A lone tryptophan, set in a strand near an arginine-rich helix, marks the binding site on the bacterial UPF0213 protein EZJ58_4685. The binder is a 94-residue miniprotein. Nothing here is measured in a laboratory: the structures and the effect of every mutation are computed predictions.

Target sequence: MSTSWYLYLIRTGDGILYTGITTDVTRRLRQHERGVGAKALRGRGPLTLVFHCPAGDRSNALQWEYRIKQLTHGQKEQLVSAPVSALEDMWSSVFPRRA

Starting binder: ESERVRIKVSDLEDIFESHPLEFPVTIDGENYDLDVAKVDGNVRFVLSRSSDDKAVEEEIVFSGVLSLEEAERRFPREGGTYTFDPKDLVALFQ

Folding the sequences together gives this model.
Amino acid sequence: MSTSWYLYLIRTGDGILYTGITTDVTRRLRQHERGVGAKALRGRGPLTLVFHCPAGDRSNALQWEYRIKQLTHGQKEQLVSAPVSALEDMWSSVFPRRA
Amino acid sequence: ESERVRIKVSDLEDIFESHPLEFPVTIDGENYDLDVAKVDGNVRFVLSRSSDDKAVEEEIVFSGVLSLEEAERRFPREGGTYTFDPKDLVALFQ
């Protein structure tokens, strides 16, 4: 059985949207909150998990992370407020691989 | 015999804190999660105890850092893969 990965976004106390991937969003958020996660999130609490979705295997999740990180802040906010179907439409337009 | 962790050399060249490597590991019948990331030119290991119960918080067992050079010395490469026993990290960082 392959391990399932998730793409997630965290909003910091000062309004930054941080993008990452993980196999367990609850564990990763706690790591960030305890200062053993990403250096960029230290001291920027409270941290709020504002979006996550299944992203398949690690290779696929990395591709999604890369693409999400290319978005403007406003575009990321649209993803945060959008239903899953809107995310699928976005990915179908930018996926060169049929997967 | 415990399950060994395998890390491809190519994965170490392009891991960052937003996409660490994450491995479920079992140590003495207990379930843990091991996270590996490159931080400021070093390798950071975080071992956490898994919890299925939402009333019980996940516990950080250790967080430790090795230089890339030290990691390469401690975890010998077999072809394109580093392989090690997670107990060796416990012994090193606790």

The binder's loop from Glu17 to Pro20 lies against the target's Ile21, Arg28, Arg58 and Glu65, while its strands face Trp5, Arg27, Gln31 and Val36. Each round compares one binder mutation with the parent sequence, the best design up to that point. Only favored mutations are carried forward.

## Round 1: L21I

Leu21, in the binder's second strand, rests against the target's Arg58. The calculation strongly disfavors isoleucine here and yields no reliable pose. The two side chains are equal in size, so branching closer to the backbone may disturb the fit, though the contacts do not establish a cause.

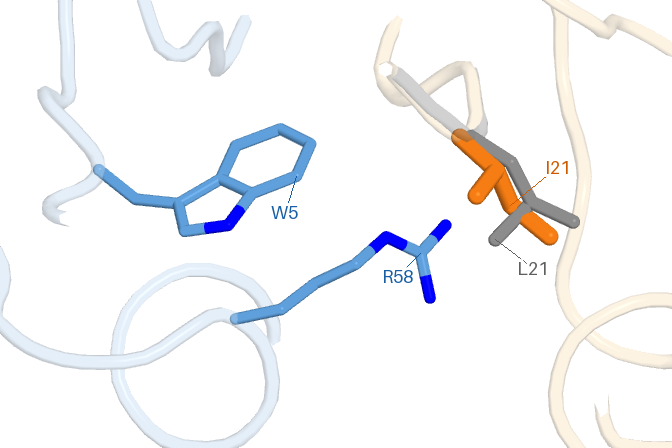
L21I near the target's Trp5 and Arg58, with the old side chain in gray, the new one in orange and target residues in blue. Dashes in these pictures mark polar contacts in a single prediction; the discussion ignores those that don't recur across predictions.

## Round 2: S18K

The binder's loop residue Ser18 makes a backbone-to-backbone hydrogen bond with the target's Ile21 and also hydrogen bonds to Glu65 and Lys69. Lysine is strongly disfavored, leaving the binder's placement uncertain. A long, positive side chain probably crowds this polar spot and repels Lys69.

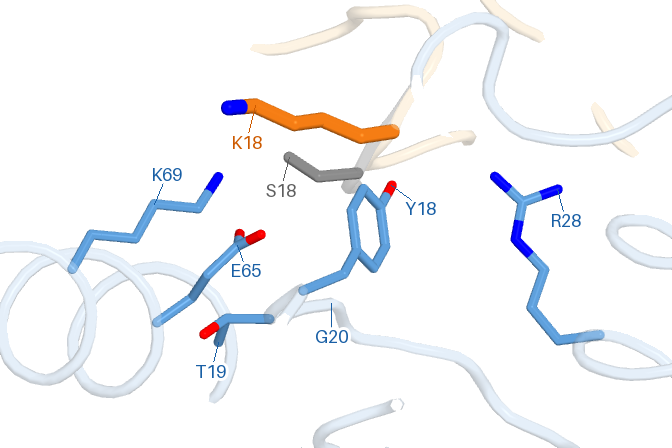
S18K with the target's Tyr18, Thr19, Gly20, Arg28, Glu65 and Lys69.

## Round 3: D40E

Asp40, in a binder loop, forms a salt bridge with the target's Lys39. Lengthening it to glutamate makes no appreciable difference. The bridge persists and the binder's Val46 gains contact with Gln31; the flexible lysine can apparently reach either acid.

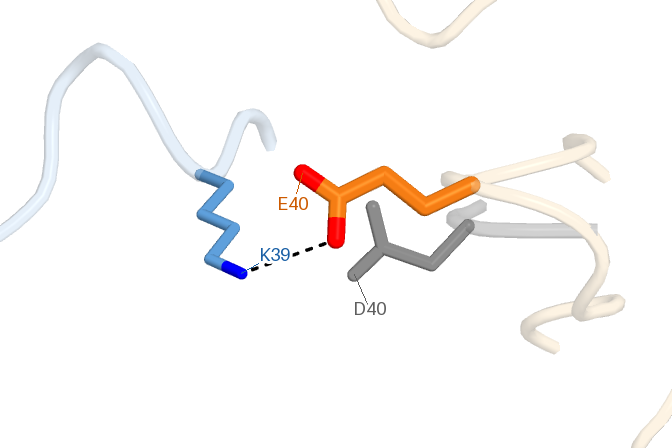
D40E beside the target's Lys39.

## Round 4: E22W

From the second strand, the binder's Glu22 lies against the target's Trp5 and Thr22, hydrogen bonds to Thr22 and Thr23, and pairs with Arg27. Tryptophan is heavily disfavored by the calculation, and no dependable complex emerges. A bulky neutral ring cannot reproduce the carboxylate's network, which likely explains the loss.

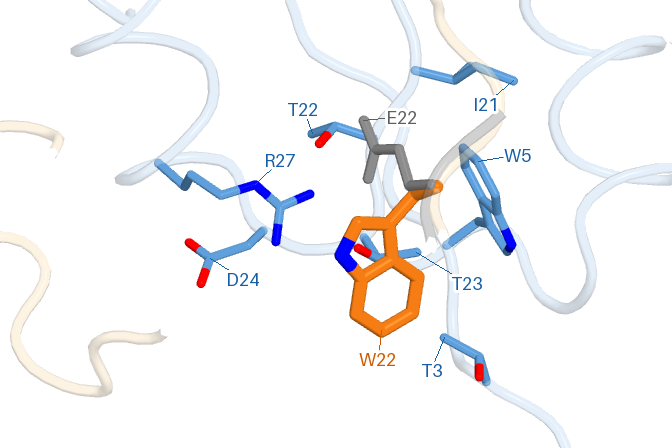
E22W laid onto the earlier design's pose, with the target's Trp5, Thr22, Thr23 and Arg27.

## Round 5: S18A

This mutation removes the hydroxyl from the binder's Ser18, the partner of the target's Glu65 and Lys69. It is disfavored, and the pose is again uncertain. Alanine adds neither bulk nor charge, so the hydroxyl itself appears to matter. Lysine's larger penalty is consistent with crowding or repulsion on top of that loss.

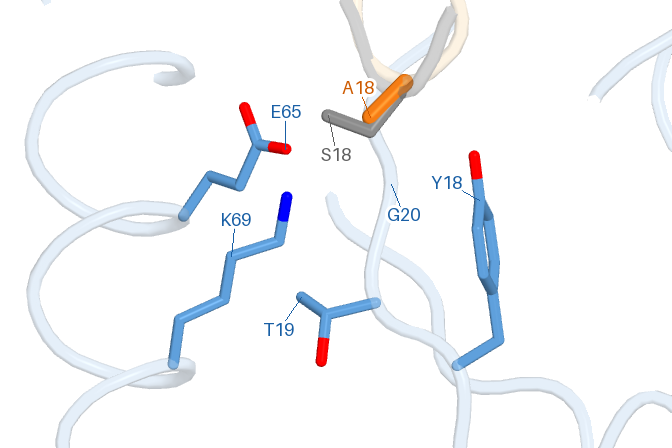
S18A with the target's Tyr18, Thr19, Gly20, Glu65 and Lys69.

## Round 6: H19E

The binder's loop residue His19 nestles against the target's Ile21, Leu62 and Glu65, hydrogen bonding to Glu65 and, through its backbone, to Arg58. With glutamate, the design is strongly disfavored and has no trustworthy pose. The likely cost is twofold: the ring no longer covers the hydrophobic residues, and an acid now faces Glu65.

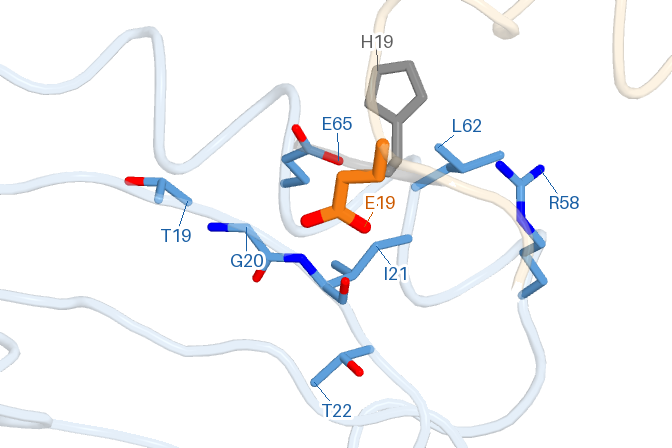
H19E laid onto the earlier design's pose, with the target's Ile21, Arg58, Leu62 and Glu65.

## Round 7: R44Q

Arg44, in the binder's fourth strand, sits close to the like charge of the target's Arg42. Glutamine is favored by the calculation, and R44Q enters the parent sequence. Gln44 hydrogen bonds to the backbone of the target's Val36, and the binder's Val46 gains contact with Gln31. The neutral amide probably relieves repulsion while keeping a useful polar group.

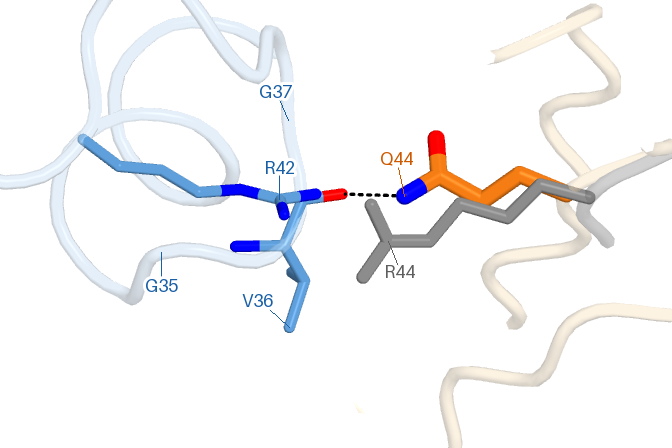
R44Q with the target's Gly35, Val36, Gly37 and Arg42.

## Round 8: S50G

Ser50 lies in a binder loop and makes no lasting contact with the target. The calculation is indifferent to glycine. The new residue is equally uninvolved, and any added loop flexibility seems inconsequential.

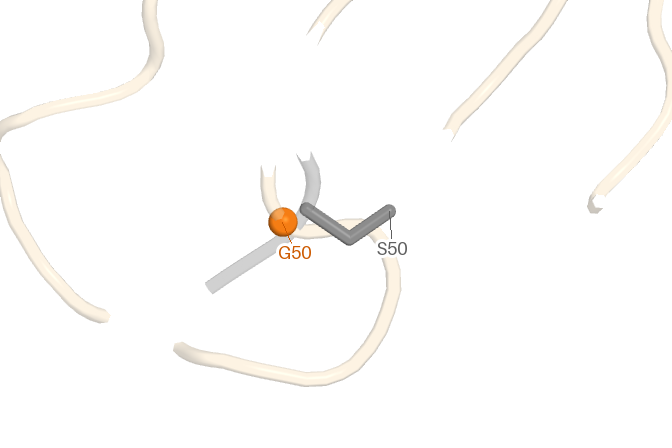
S50G, with no target residue close enough to be drawn.

## Round 9: P20A

The binder's loop residue Pro20 leans on the target's Arg28 and takes a backbone hydrogen bond from Arg58. Alanine proves strongly disfavored. It only grazes Trp5 and Arg28, and the binder's Ser18 and His19 lose their backbone bonds to Ile21 and Arg58. New contacts from the binder's Asp11 to Arg58 and Ile60 to Val36 do not compensate. Proline's ring probably holds the loop in the shape its neighbors need.

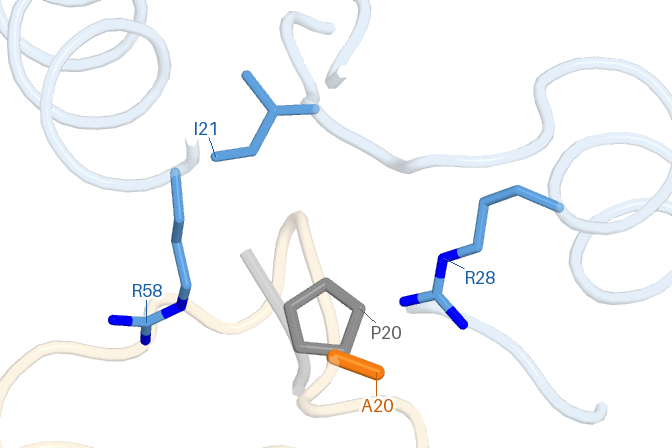
P20A with the target's Ile21, Arg28 and Arg58.

## Round 10: E58Y

Glu58, in another binder loop, rests on the target's Arg27 but lies near the similarly charged Asp24. Tyrosine leaves the prediction essentially unchanged. It lies against Arg27 and Arg30 and hydrogen bonds to Gln31. These contacts may merely offset the loss of an acid beside a positive helix.

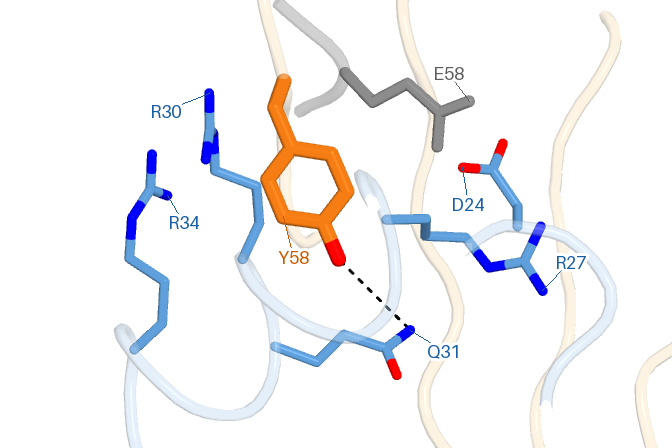
E58Y with the target's Asp24, Arg27, Arg30, Gln31 and Arg34.

## Round 11: E57D

In the parent sequence, the binder's loop residue Glu57 lies along the target's Arg30 and forms salt bridges with Arg30 and Arg34. Shortening it to aspartate is sharply disfavored. Asp57 pairs with Arg27 instead, close to the negative Asp24. The binder also loses Glu22's packing on Thr23, Asp35's bond to Gln31 and Ile60's contact with Arg34. The shorter acid seems to shift the interface, so conserving charge is not sufficient.

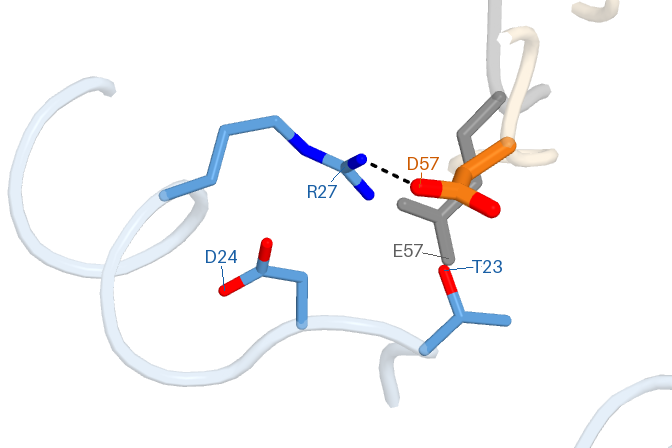
E57D with the target's Thr23, Asp24 and Arg27, the old binder laid onto the new pose.

## Round 12: E59P

Glu59, in the same binder loop, has no persistent target partner. The calculation favors proline, and E59P joins R44Q in the parent sequence. Pro59 settles against the target's Arg30, while the binder's Glu58 leaves Asp24 and pairs with Arg34. Farther off, the binder's Glu17 bonds to the backbone of Ala40 and its Val39 meets Lys39. Replacing the glutamate may let the loop sit better along the helix.

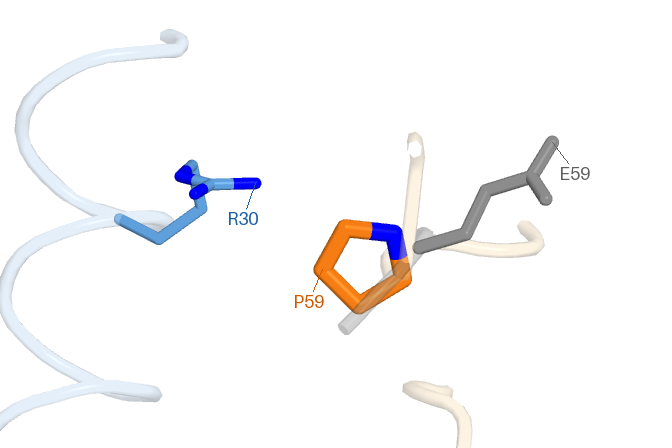
E59P beside the target's Arg30.

## Round 13: F16I

The binder's loop residue Phe16 only brushes the target's Lys69. Isoleucine is neither favored nor disfavored. It makes the same glancing contact, and Glu17's bond to the target's Ala40 disappears. Neither that bond nor the aromatic ring appears important.

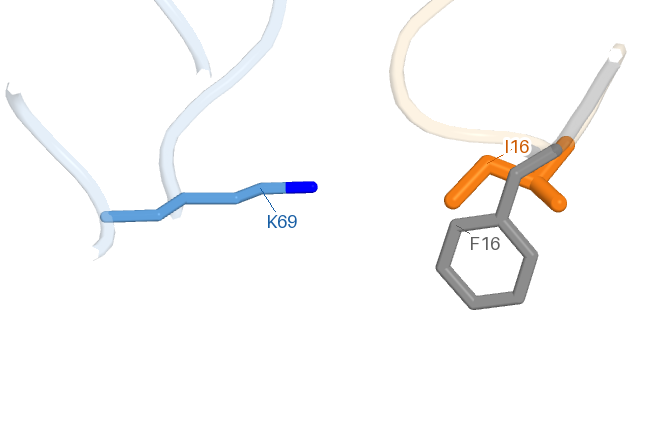
F16I near the target's Lys69.

## Round 14: P59R

Arginine replaces the binder's Pro59, which rests on the target's Arg30. The outcome is about level with the parent sequence, so proline stays. Arg59 finds no stable partner, and Glu17's bond to Ala40 is lost. Because arginine serves about as well, the gain in round 12 may owe more to removing glutamate than to proline's rigidity or packing.

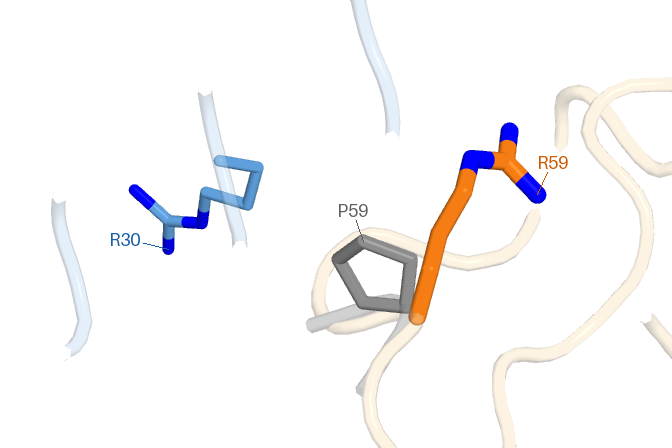
P59R beside the target's Arg30.

## Round 15: I15A

Ile15, in a binder loop, makes only marginal contact with the target's Arg58. Alanine is favored by the calculation, and the parent sequence now carries I15A, R44Q and E59P. Ala15 is just as marginal, and the binder's Glu17–Ala40 and Val39–Lys39 contacts with the target drop away. The contacts do not explain the improvement.

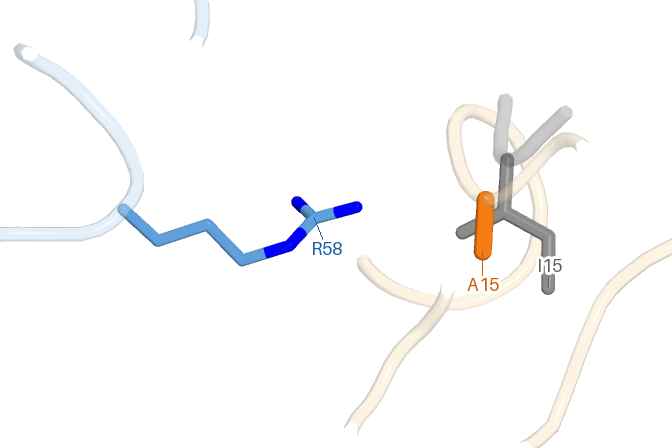
I15A near the target's Arg58.

## Round 16: E17L

The binder's loop residue Glu17 lies over the target's Ala38 and Lys39, bonding to the Lys39 backbone and, through its own backbone, to Arg28. The calculation disfavors leucine. Leu17 keeps the Arg28 bond and touches Gly37 and Ala38, but no longer engages Lys39. A bulky hydrophobic group probably suits this loop's exposed polar backbone poorly.

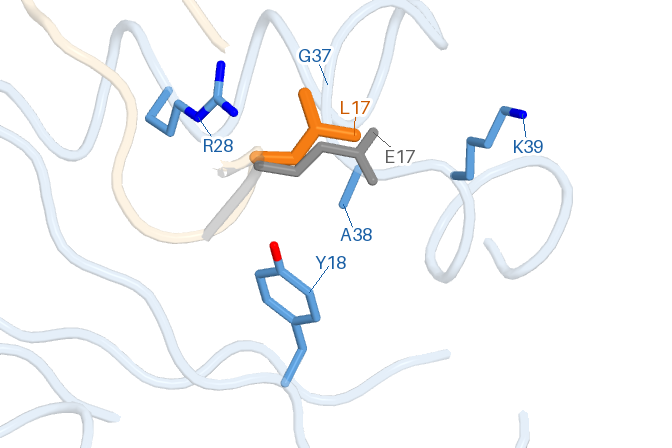
E17L with the target's Tyr18, Arg28, Gly37, Ala38 and Lys39.

## Round 17: E17S

Serine is tried in place of the same Glu17, with its contacts to the target's Arg28, Ala38 and Lys39. Little changes in the prediction, and glutamate is retained. Ser17 keeps the Arg28 bond and the Ala38 contact, while the binder's Ser18 gains a backbone bond to the target's Tyr18. The Lys39 contacts thus seem dispensable when the replacement is small and polar.

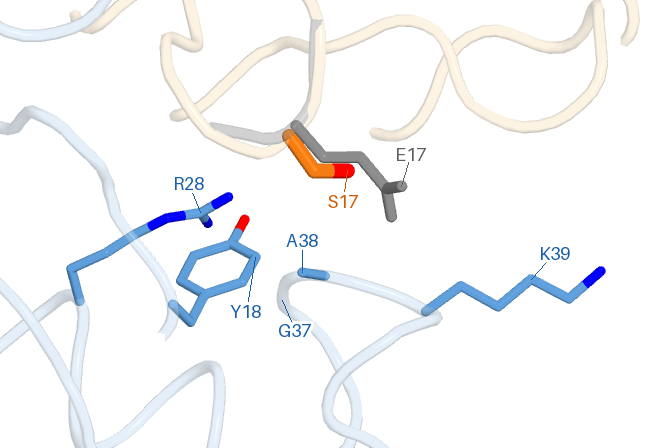
E17S with the target's Tyr18, Arg28, Gly37, Ala38 and Lys39.

## Round 18: E17R

This mutation reverses the charge of the binder's Glu17, which lies by the target's Arg28 and Lys39. It is strongly disfavored by the calculation. Arg17 holds no consistent target contact. The binder's Pro20 and Asp35 engage Arg28, but its Asp33 moves near the like-charged Asp24. Repulsion from the target's basic residues probably drives position 17 away, costing the backbone bond that glutamate, leucine and serine all keep.

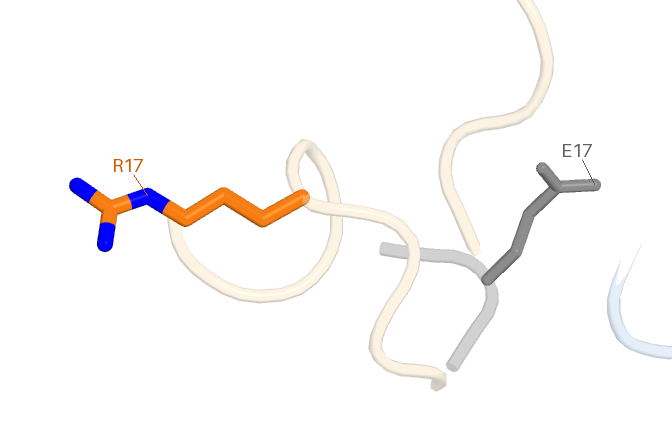
E17R with the old binder laid onto the new pose and no target residue close enough to be drawn.

## Round 19: Q44R

The binder's Gln44, hydrogen bonded to the backbone of the target's Val36, reverts to arginine. The reversion is disfavored. Arg44 touches Val36 and bonds to the Gly37 backbone, but again approaches Arg42. The binder's Pro20 and Asp35 gain contacts with Arg28, while its Val46 loses Gln31. As in round 7, charge repulsion is the likely liability.

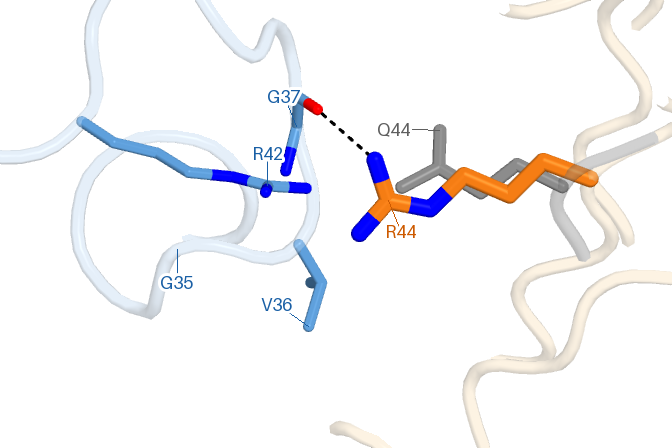
Q44R with the target's Gly35, Val36, Gly37 and Arg42.

## What the predictions favor

The best design carries I15A, R44Q and E59P. It is strongly favored over the starting binder, and its interface is predicted with confidence.

Final binder: ESERVRIKVSDLEDAFESHPLEFPVTIDGENYDLDVAKVDGNVQFVLSRSSDDKAVEEPIVFSGVLSLEEAERRFPREGGTYTFDPKDLVALFQ

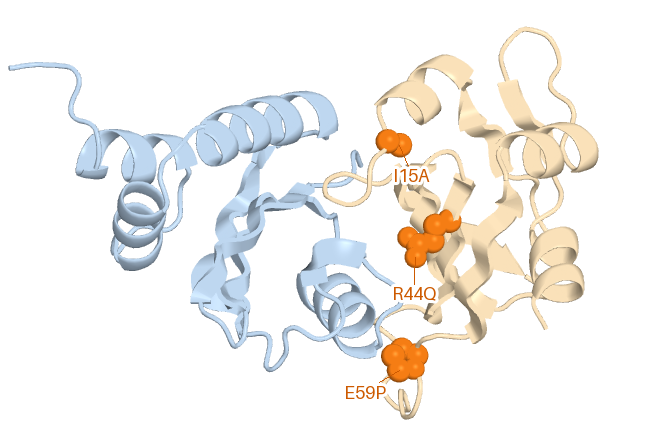
The final complex, with the target in pale blue, the binder in pale orange and side chains that differ from the start as orange spheres.

The predictions favor preserving binder positions 18 to 22: a small hydroxyl at 18 for the target's Glu65 and Lys69, histidine at 19 against Ile21, Leu62 and Glu65, a loop-shaping proline at 20, leucine over isoleucine at 21, and an acid at 22 for Thr22, Thr23 and Arg27. Position 17 accepts glutamate or serine, and alanine is preferred to isoleucine at 15.

In the final model, the binder's Asp33, Asp35, Asp40 and Glu58 pair with the target's Arg27, Lys39 and Arg34, while its Val46 and Ile60 pack along the Gln31 region, although most of these go untested. Position 44 prefers a neutral amide, and 59 does better with proline, or about equally arginine, than with glutamate. Glutamate is preferred to aspartate at 57, even though its salt bridges are absent from the final model. Positions 16, 40, 50 and 58 tolerate the substitutions tried.

The predictions argue against positive charge at binder positions 17, 18 and 44, an acid at 19, bulky hydrophobic groups at 17 and 22, and loosening the loop at Pro20.